The target is RNA pyrophosphohydrolase from Paenibacillus.

Target sequence: MEHSDKERQIIVTGGAIIRDQHNRILWQKRADSNDWGLPGGGMHAGETVEETMIREVKEETGLAVISSTLYAVYSGERLKYTYPGGDDVVFVMFIFDAVADLEDKIASDGKTLLFEDDDHESVTFVFYPIEEMNIEQINPAQRPLFEDLSQQDQQQGILRN

Starting binder sequence: MRDRIFETMREKIREAIKNGSDGSALVRLYYEFVRELKENGVELTRDEKRALFRELLAEVRAQ

Modelled complex:
């Protein structure tokens, strides 16, 4: 009798920590899930994971990544997620510290990203300091990342679980 | 003149990386780089500015 877990699809993602000159982080809010997360998305066959991050950032935000370094890789039980449509997945999340070109991209409020591309449906991008965000607002799959960013004084390895 | 803008920026990037700076420091340096180019009449496309700054970063990281 099988009523335990469904077999979950494993999705490799590339995402970016993008900071502005005020040390705020670019957060994406999606209307469909009503939570916040970093820009990024799923890897395509034939890409490196850094290329995935660069492509997803450009597609979602219109921003060009100037440079990046690997921040951390998240995997394991805490990366399980169920999309609003019901799909069950588990992420292997590659997160990069990315420098992006913000020239002429910030709205008059000084923190909201201006829309540039067709991908701006029900998505809002805002620069917030980590201290103004609450974990309950963060997409469940990205809460381990949020905790690490909030506790910046601890030395940690690249692999996070 | 242009050489001095680049050399000054290399020094600032080197110091930022030496200090273990986060991405916000490099974003501030990029804006400064763009401003210095404009103030000195160096007209570059956005792609050219990005490529030059990326080259400066790579040069410093190789040292």
């Amino acid at each position: 009798m099988e009523h335990s877990d469904k077999e979950r699809q494993i999705i490799v993602t590339g995402g970016a920590i993008i900071r502005d000159q005020h040390n705020r982080i670019l957060w994406q809010k999606r209307a469909d899930s009503n939570d916040w997360g970093l820009p990024g998305g799923g890897m395509h066959a034939g890409e490196t994971v850094e290329e995935t991050m660069i492509r997803e950032v450009k597609e979602e935000t219109g921003l060009a990544v100037i440079s990046s370094t690997l921040y951390a890789v998240y995997s394991g039980e805490r990366l399980k997620y169920t999309y609003p449509g019901g799909d069950d997945v588990v992420f292997v999340m590659f997160i990069f510290d990315a420098v992006a070109d913000l020239e002429d991209k910030i709205a008059s409020d000084g923190k909201t990203l201006l829309f540039e591309d067709d991908d701006h449906e029900s998505v809002t991008f805002v620069f917030y300091p980590i201290e103004e965000m609450n974990i309950e607002q963060i997409n469940p799959a990205q809460r381990p990342l949020f905790e690490d960013l909030s506790q910046q004084d601890q030395q940690q390895g690249i692999l996070r679980n | 003149m242009r050489d001095r803008i680049f050399e000054t920026m290399r020094e600032k990037i080197r110091e930022a990386i030496k200090n273990g700076s986060d991405g916000s420091a490099l974003v501030r340096l990029y804006y400064e780089f763009v401003r210095e180019l404009k103030e000195n009449g160096v007209e570059l496309t956005r792609d050219e500015k990005r490529a030059l700054f990326r080259e400066l970063l790579a040069e410093v990281r190789a040292q």

All structures and binding effects described here are computed predictions, not laboratory measurements.

Q: Is L26H an edit I'd regret ordering?

A: Probably; predicted binding gets far worse. The binder's L26, in helix 2, rests against the target's V99, and with histidine the binder cannot be placed reliably. A polar ring is likely a poor partner for that hydrophobic strand residue.

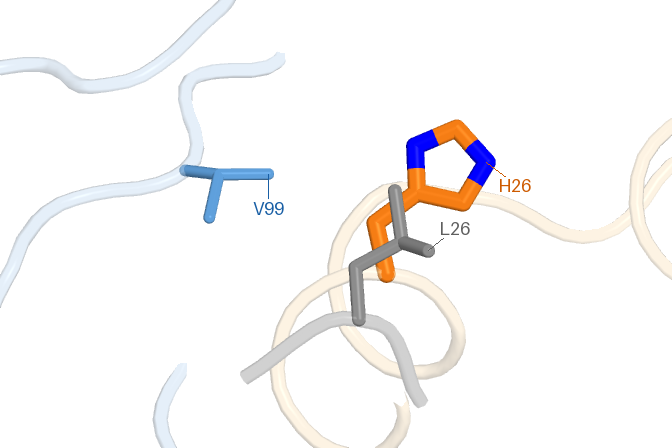
L26H beside the target's V99, with the old side chain gray, the new one orange and target residues blue. These views use one predicted model apiece and draw its polar contacts as dashes; the text goes by what most predictions agree on, which may be fewer bonds.

Q: Does binding rise after Y31H and R50K together?

A: No, it is predicted to fall. The binder's Y31, in helix 2, lies against the target's Q21 and L102. Its R50, in helix 3, touches the target's A64 and forms a salt bridge with D101. The variant's position is uncertain, and neither edit can be blamed individually.

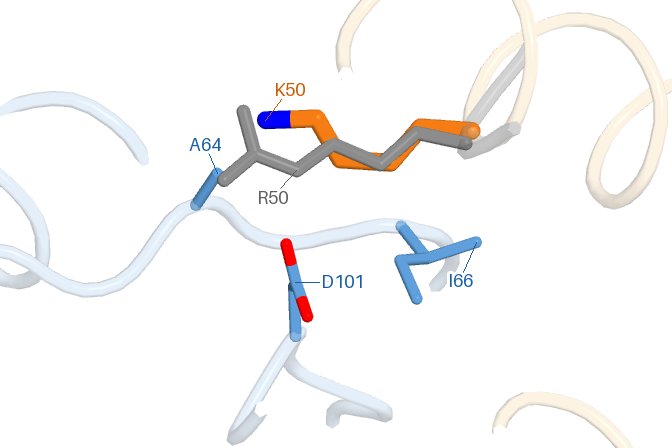
R50K with the target's A64, I66 and D101.

Q: How does Y31L alone affect recognition of the target?

A: Predicted recognition suffers greatly, and no dependable binding arrangement emerges. Leucine is shorter than tyrosine and may not replace the ring's contacts with the target's Q21 and L102, at least in this starting sequence.

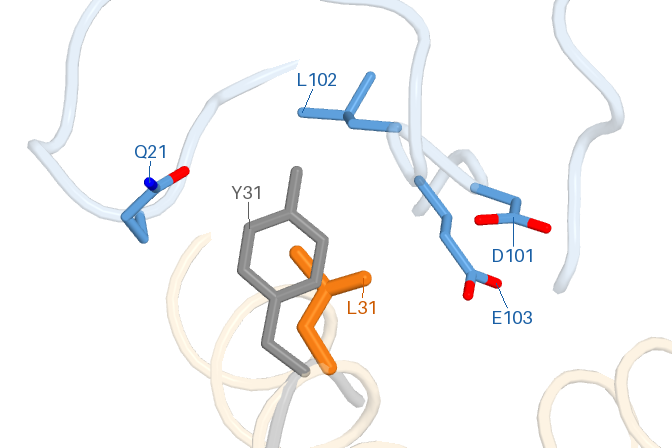
Y31L laid onto the earlier design's pose, near the target's Q21, D101, L102 and E103.

Q: Is R28L beneficial, detrimental or neutral?

A: Detrimental, by prediction. Leucine at this helix 2 position still touches the target's Q21 but cannot make arginine's hydrogen bond to its backbone. The binder's V27 also loses contact with the target's D20. Both losses plausibly loosen the hold on this loop.

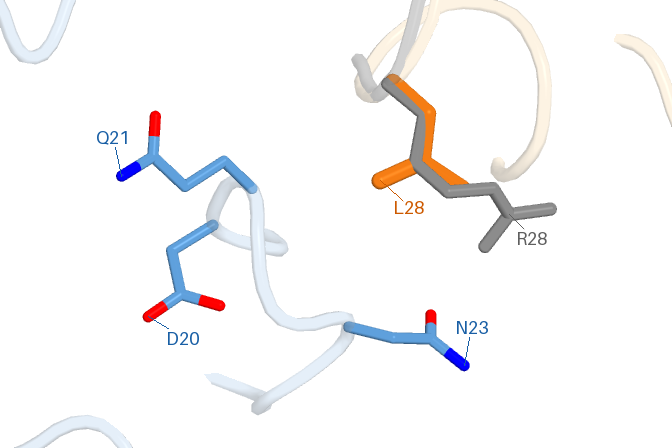
R28L with the target's D20, Q21 and N23, the old binder laid onto the new pose.

Q: Would I regret ordering G23D?

A: Probably; modelled binding is much worse, with no clear placement on the target. The binder's G23, in helix 2, only grazes the target's R19. Aspartate could in principle pair with that arginine, but there may be too little room for its side chain.

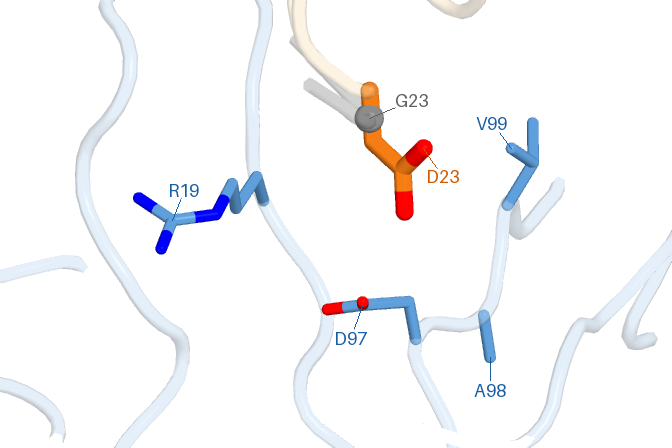
G23D with the target's R19, D97, A98 and V99.

Q: Determine whether binding rises after A58E.

A: Yes, it is predicted to rise, and this variant becomes the best design so far. Neither residue at this helix 3 position makes lasting contact with the target, but the binder's R61 gains a hydrogen bond to the target's S67. The glutamate, one turn away, may help orient that arginine.

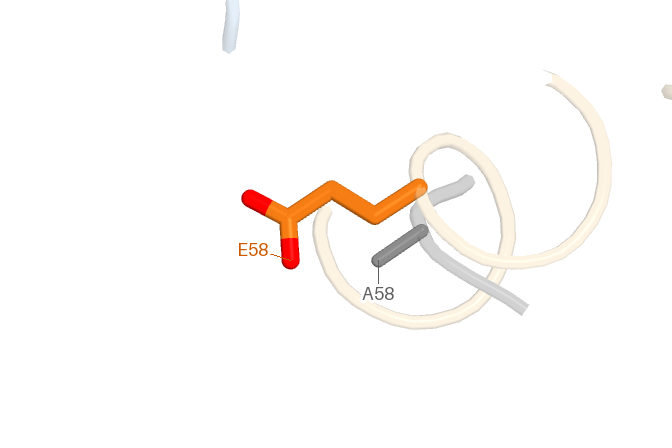
A58E, with no target residue close enough to be drawn.

Q: Could you help me understand how R50M affects recognition?

A: Predicted recognition looks essentially the same, and the edit is not kept. Methionine preserves contact with the target's A64, I66 and D101 but gives up the salt bridge to D101. The binder's R46 forms one instead, which may compensate.

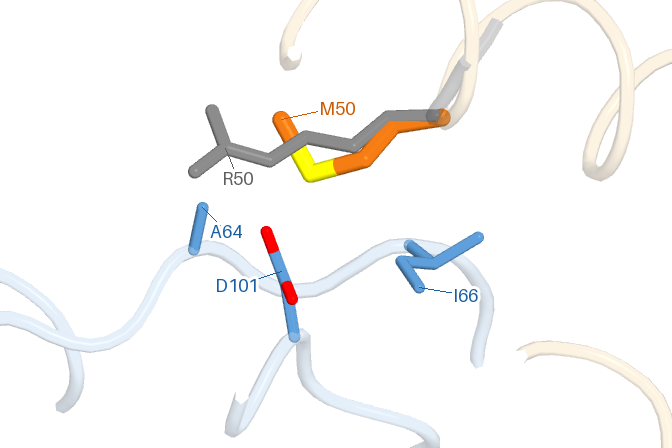
R50M with the target's A64, I66 and D101.

Q: Choose one label for Y30W: beneficial, detrimental or neutral.

A: Detrimental to predicted binding. Both rings at this helix 2 position lie against the target's I66 and D101, so the contacts do not explain the drop. The larger tryptophan may simply fit less comfortably.

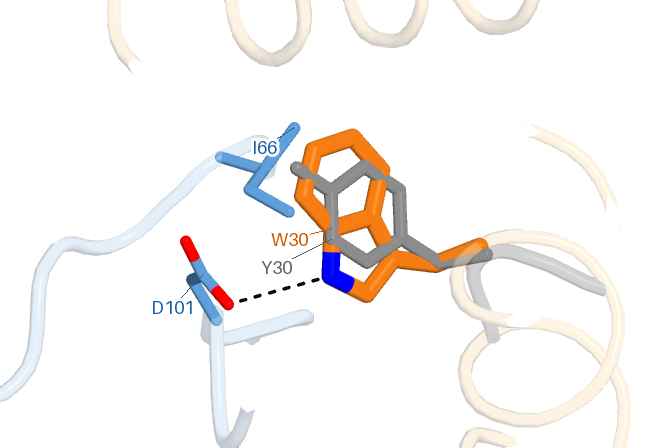
Y30W with the target's I66 and D101.

Q: Is D22N something I'd regret ordering?

A: No, it improves predicted binding and joins A58E in the best design so far. The binder's D22, in the loop before helix 2, only brushes the target's R19 and N23. Asparagine settles against R19 and hydrogen-bonds to N23, while the binder's S24 gains hydrogen bonds to the backbone of the target's D20, Q21 and N23. A neutral amide, able to donate as well as accept hydrogen bonds, seems to suit this loop.

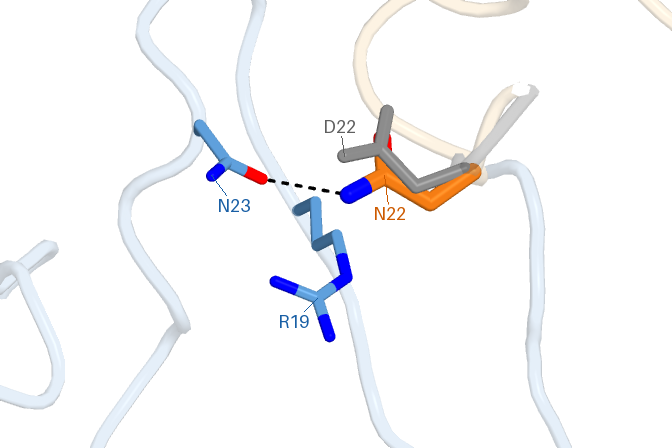
D22N with the target's R19 and N23.

Q: Does binding rise when Y31L is combined with L44Y?

A: Yes, computed binding rises, and both edits enter the best design so far. The binder's L31 only skims the target, and its loop position 44 has no stable contact before or after.

The interface shifts around them. The binder's V27 trades the target's Q21 for V99 and L102, and its V34 reaches the target's E103. The binder's R28 loses its hydrogen bond to Q21, and its R46 loses a salt bridge to the target's D104. Closer hydrophobic packing may outweigh those losses. Y31L alone fared badly, but in a binder lacking A58E and D22N, so neither edit can take sole credit.

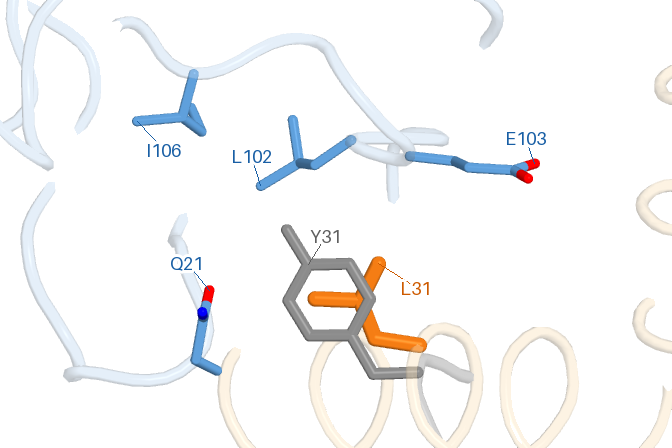
Y31L with the target's Q21, L102, E103 and I106.

Q: What do V27I and F53V together do to recognition?

A: Predicted recognition suffers badly. The binder's I27 keeps valine's contacts with the target's D20, V99 and L102 and adds Q21. Position 53, in helix 3, stays at the fringe of the target's I66. The binder's R28 and Y30 even gain hydrogen bonds, so the contacts do not account for the result. Losing phenylalanine might weaken the binder's core, but the two edits cannot be separated.

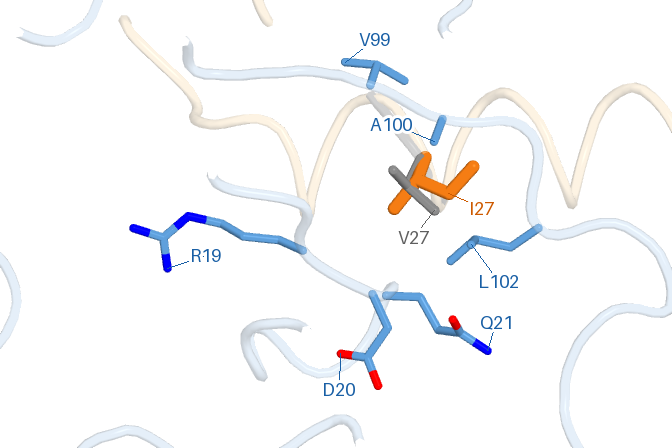
V27I with the target's D20, Q21, V99 and L102.

Q: Which label fits R50W: beneficial, detrimental or neutral?

A: Strongly detrimental, by prediction. Tryptophan still meets the target's A64, I66 and D101, with a hydrogen bond to D101 replacing the salt bridge, and the binder's L31 gains contact with the target's E103. Since uncharged methionine is tolerated here, the rigid, bulky ring is a likelier problem than the lost charge.

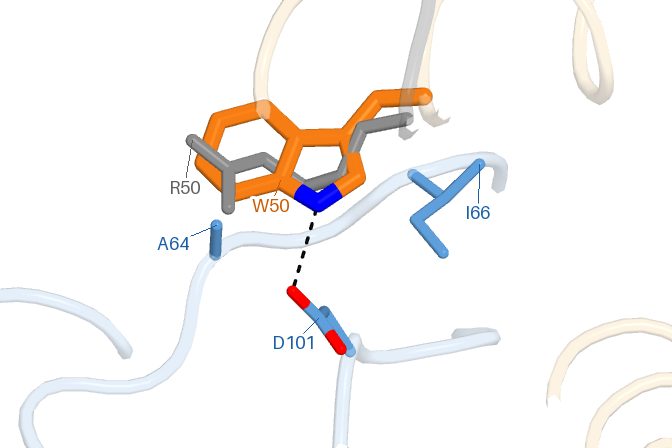
R50W with the target's A64, I66 and D101.

Q: Would I regret ordering G23F with Y30I?

A: Probably; predicted binding is far worse, and the binder finds no convincing position. Phenylalanine adds bulk where glycine sits near the target's R19 and V99, while isoleucine removes the ring lying against the target's I66 and D101. Either edit could be responsible.

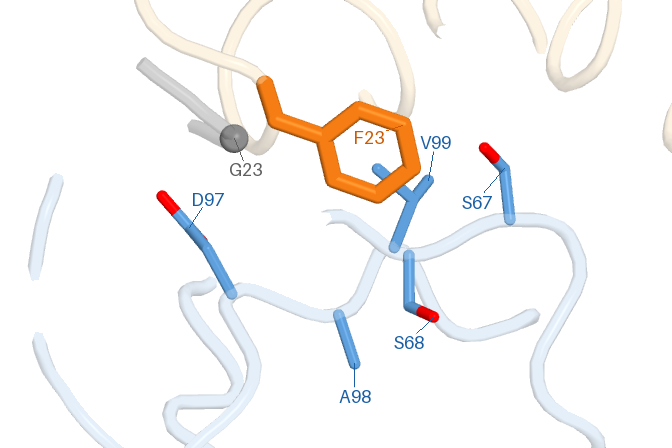
G23F laid onto the earlier design's pose, near the target's S67, S68, D97, A98 and V99.

Q: Determine whether binding rises when R50M is made in the current best design.

A: No, predicted binding stays flat, and arginine is retained. The salt bridge to the target's D101 disappears while contacts with its A64, I66 and D101 remain, and the binder's R46 now presses against D101. A long, flexible side chain appears sufficient in this setting.

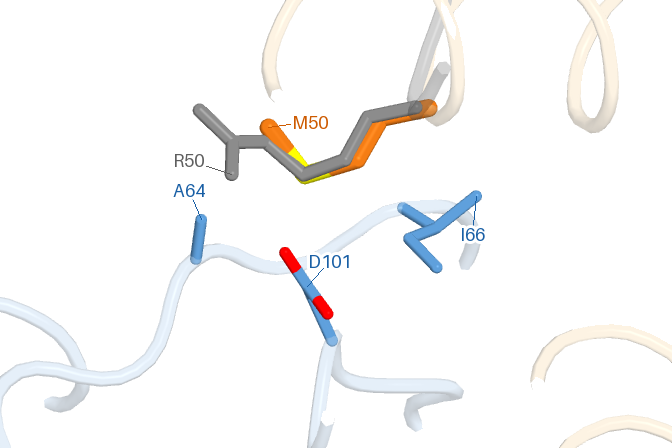
R50M beside the target's A64, I66 and D101.

Q: How does S24G affect recognition?

A: It looks essentially the same in the prediction, and serine stays. The binder's S24, early in helix 2, touches the target's R19 and N23 and hydrogen-bonds to that loop's backbone. Glycine keeps only faint contact, which suggests those bonds contribute less than their appearance implies.

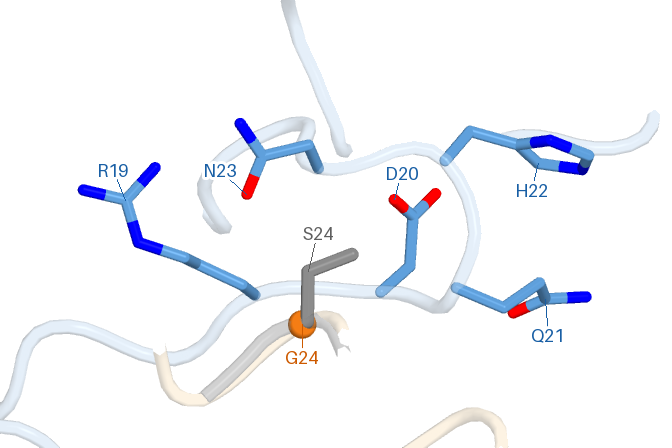
S24G with the target's R19, D20, Q21, H22 and N23.

Q: Choose a label for F53Y: beneficial, detrimental or neutral.

A: Highly detrimental to predicted binding, leaving the binder's placement unresolved. Its F53 has only marginal contact with the target's I66, so lost contact explains little. The added hydroxyl may be unwelcome in a tight, nonpolar space.

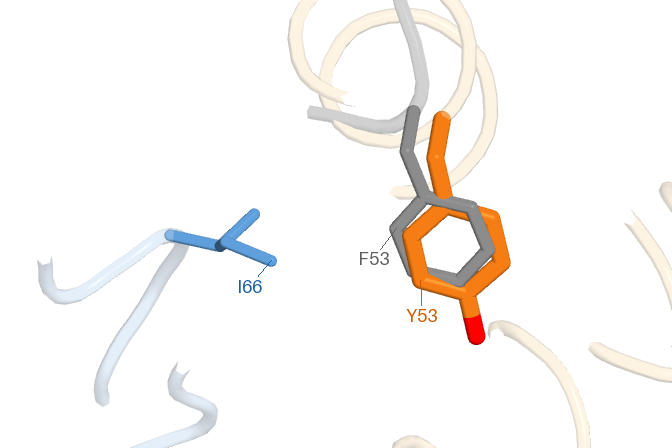
F53Y beside the target's I66.

The best design overall carries D22N, Y31L, L44Y and A58E. It is predicted to bind far better than the start, with a confidently modelled interface.

Final binder sequence: MRDRIFETMREKIREAIKNGSNGSALVRLYLEFVRELKENGVEYTRDEKRALFRELLEEVRAQ

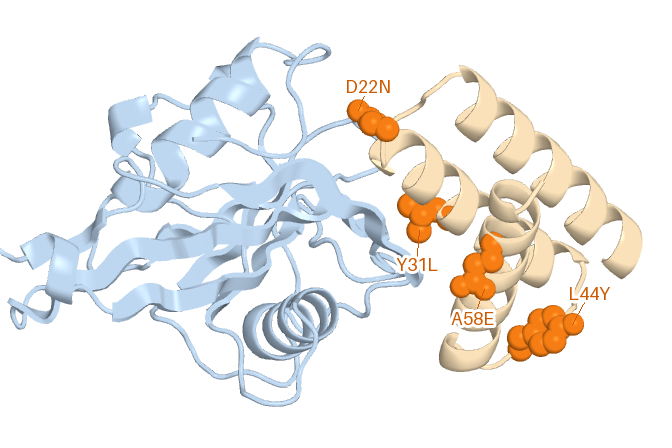
The final complex, with the target pale blue, the binder pale orange and side chains that differ from the start as orange spheres.

The predictions favor a binder that covers the target's I66, V99 and L102 with modestly sized hydrophobic side chains and a tyrosine: L26, V27 and Y30 on helix 2. Beside the target's R19 to N23 loop, they favor a neutral amide at binder position 22, glycine at 23 and arginine at 28, while position 24 accepts serine or glycine.

On helix 3, the binder's R46, K49 and R50 meet the target's acidic D101 and E103, although methionine serves about as well at 50. The binder's R54 and R61 hydrogen-bond to the target's I66 backbone and S67, perhaps helped by glutamate at 58. Leucine at 31 is supported only alongside the other retained edits, including tyrosine at 44.

The predictions argue against histidine at 26, aspartate at 23, leucine at 28, tryptophan at 30 or 50, and tyrosine in place of F53.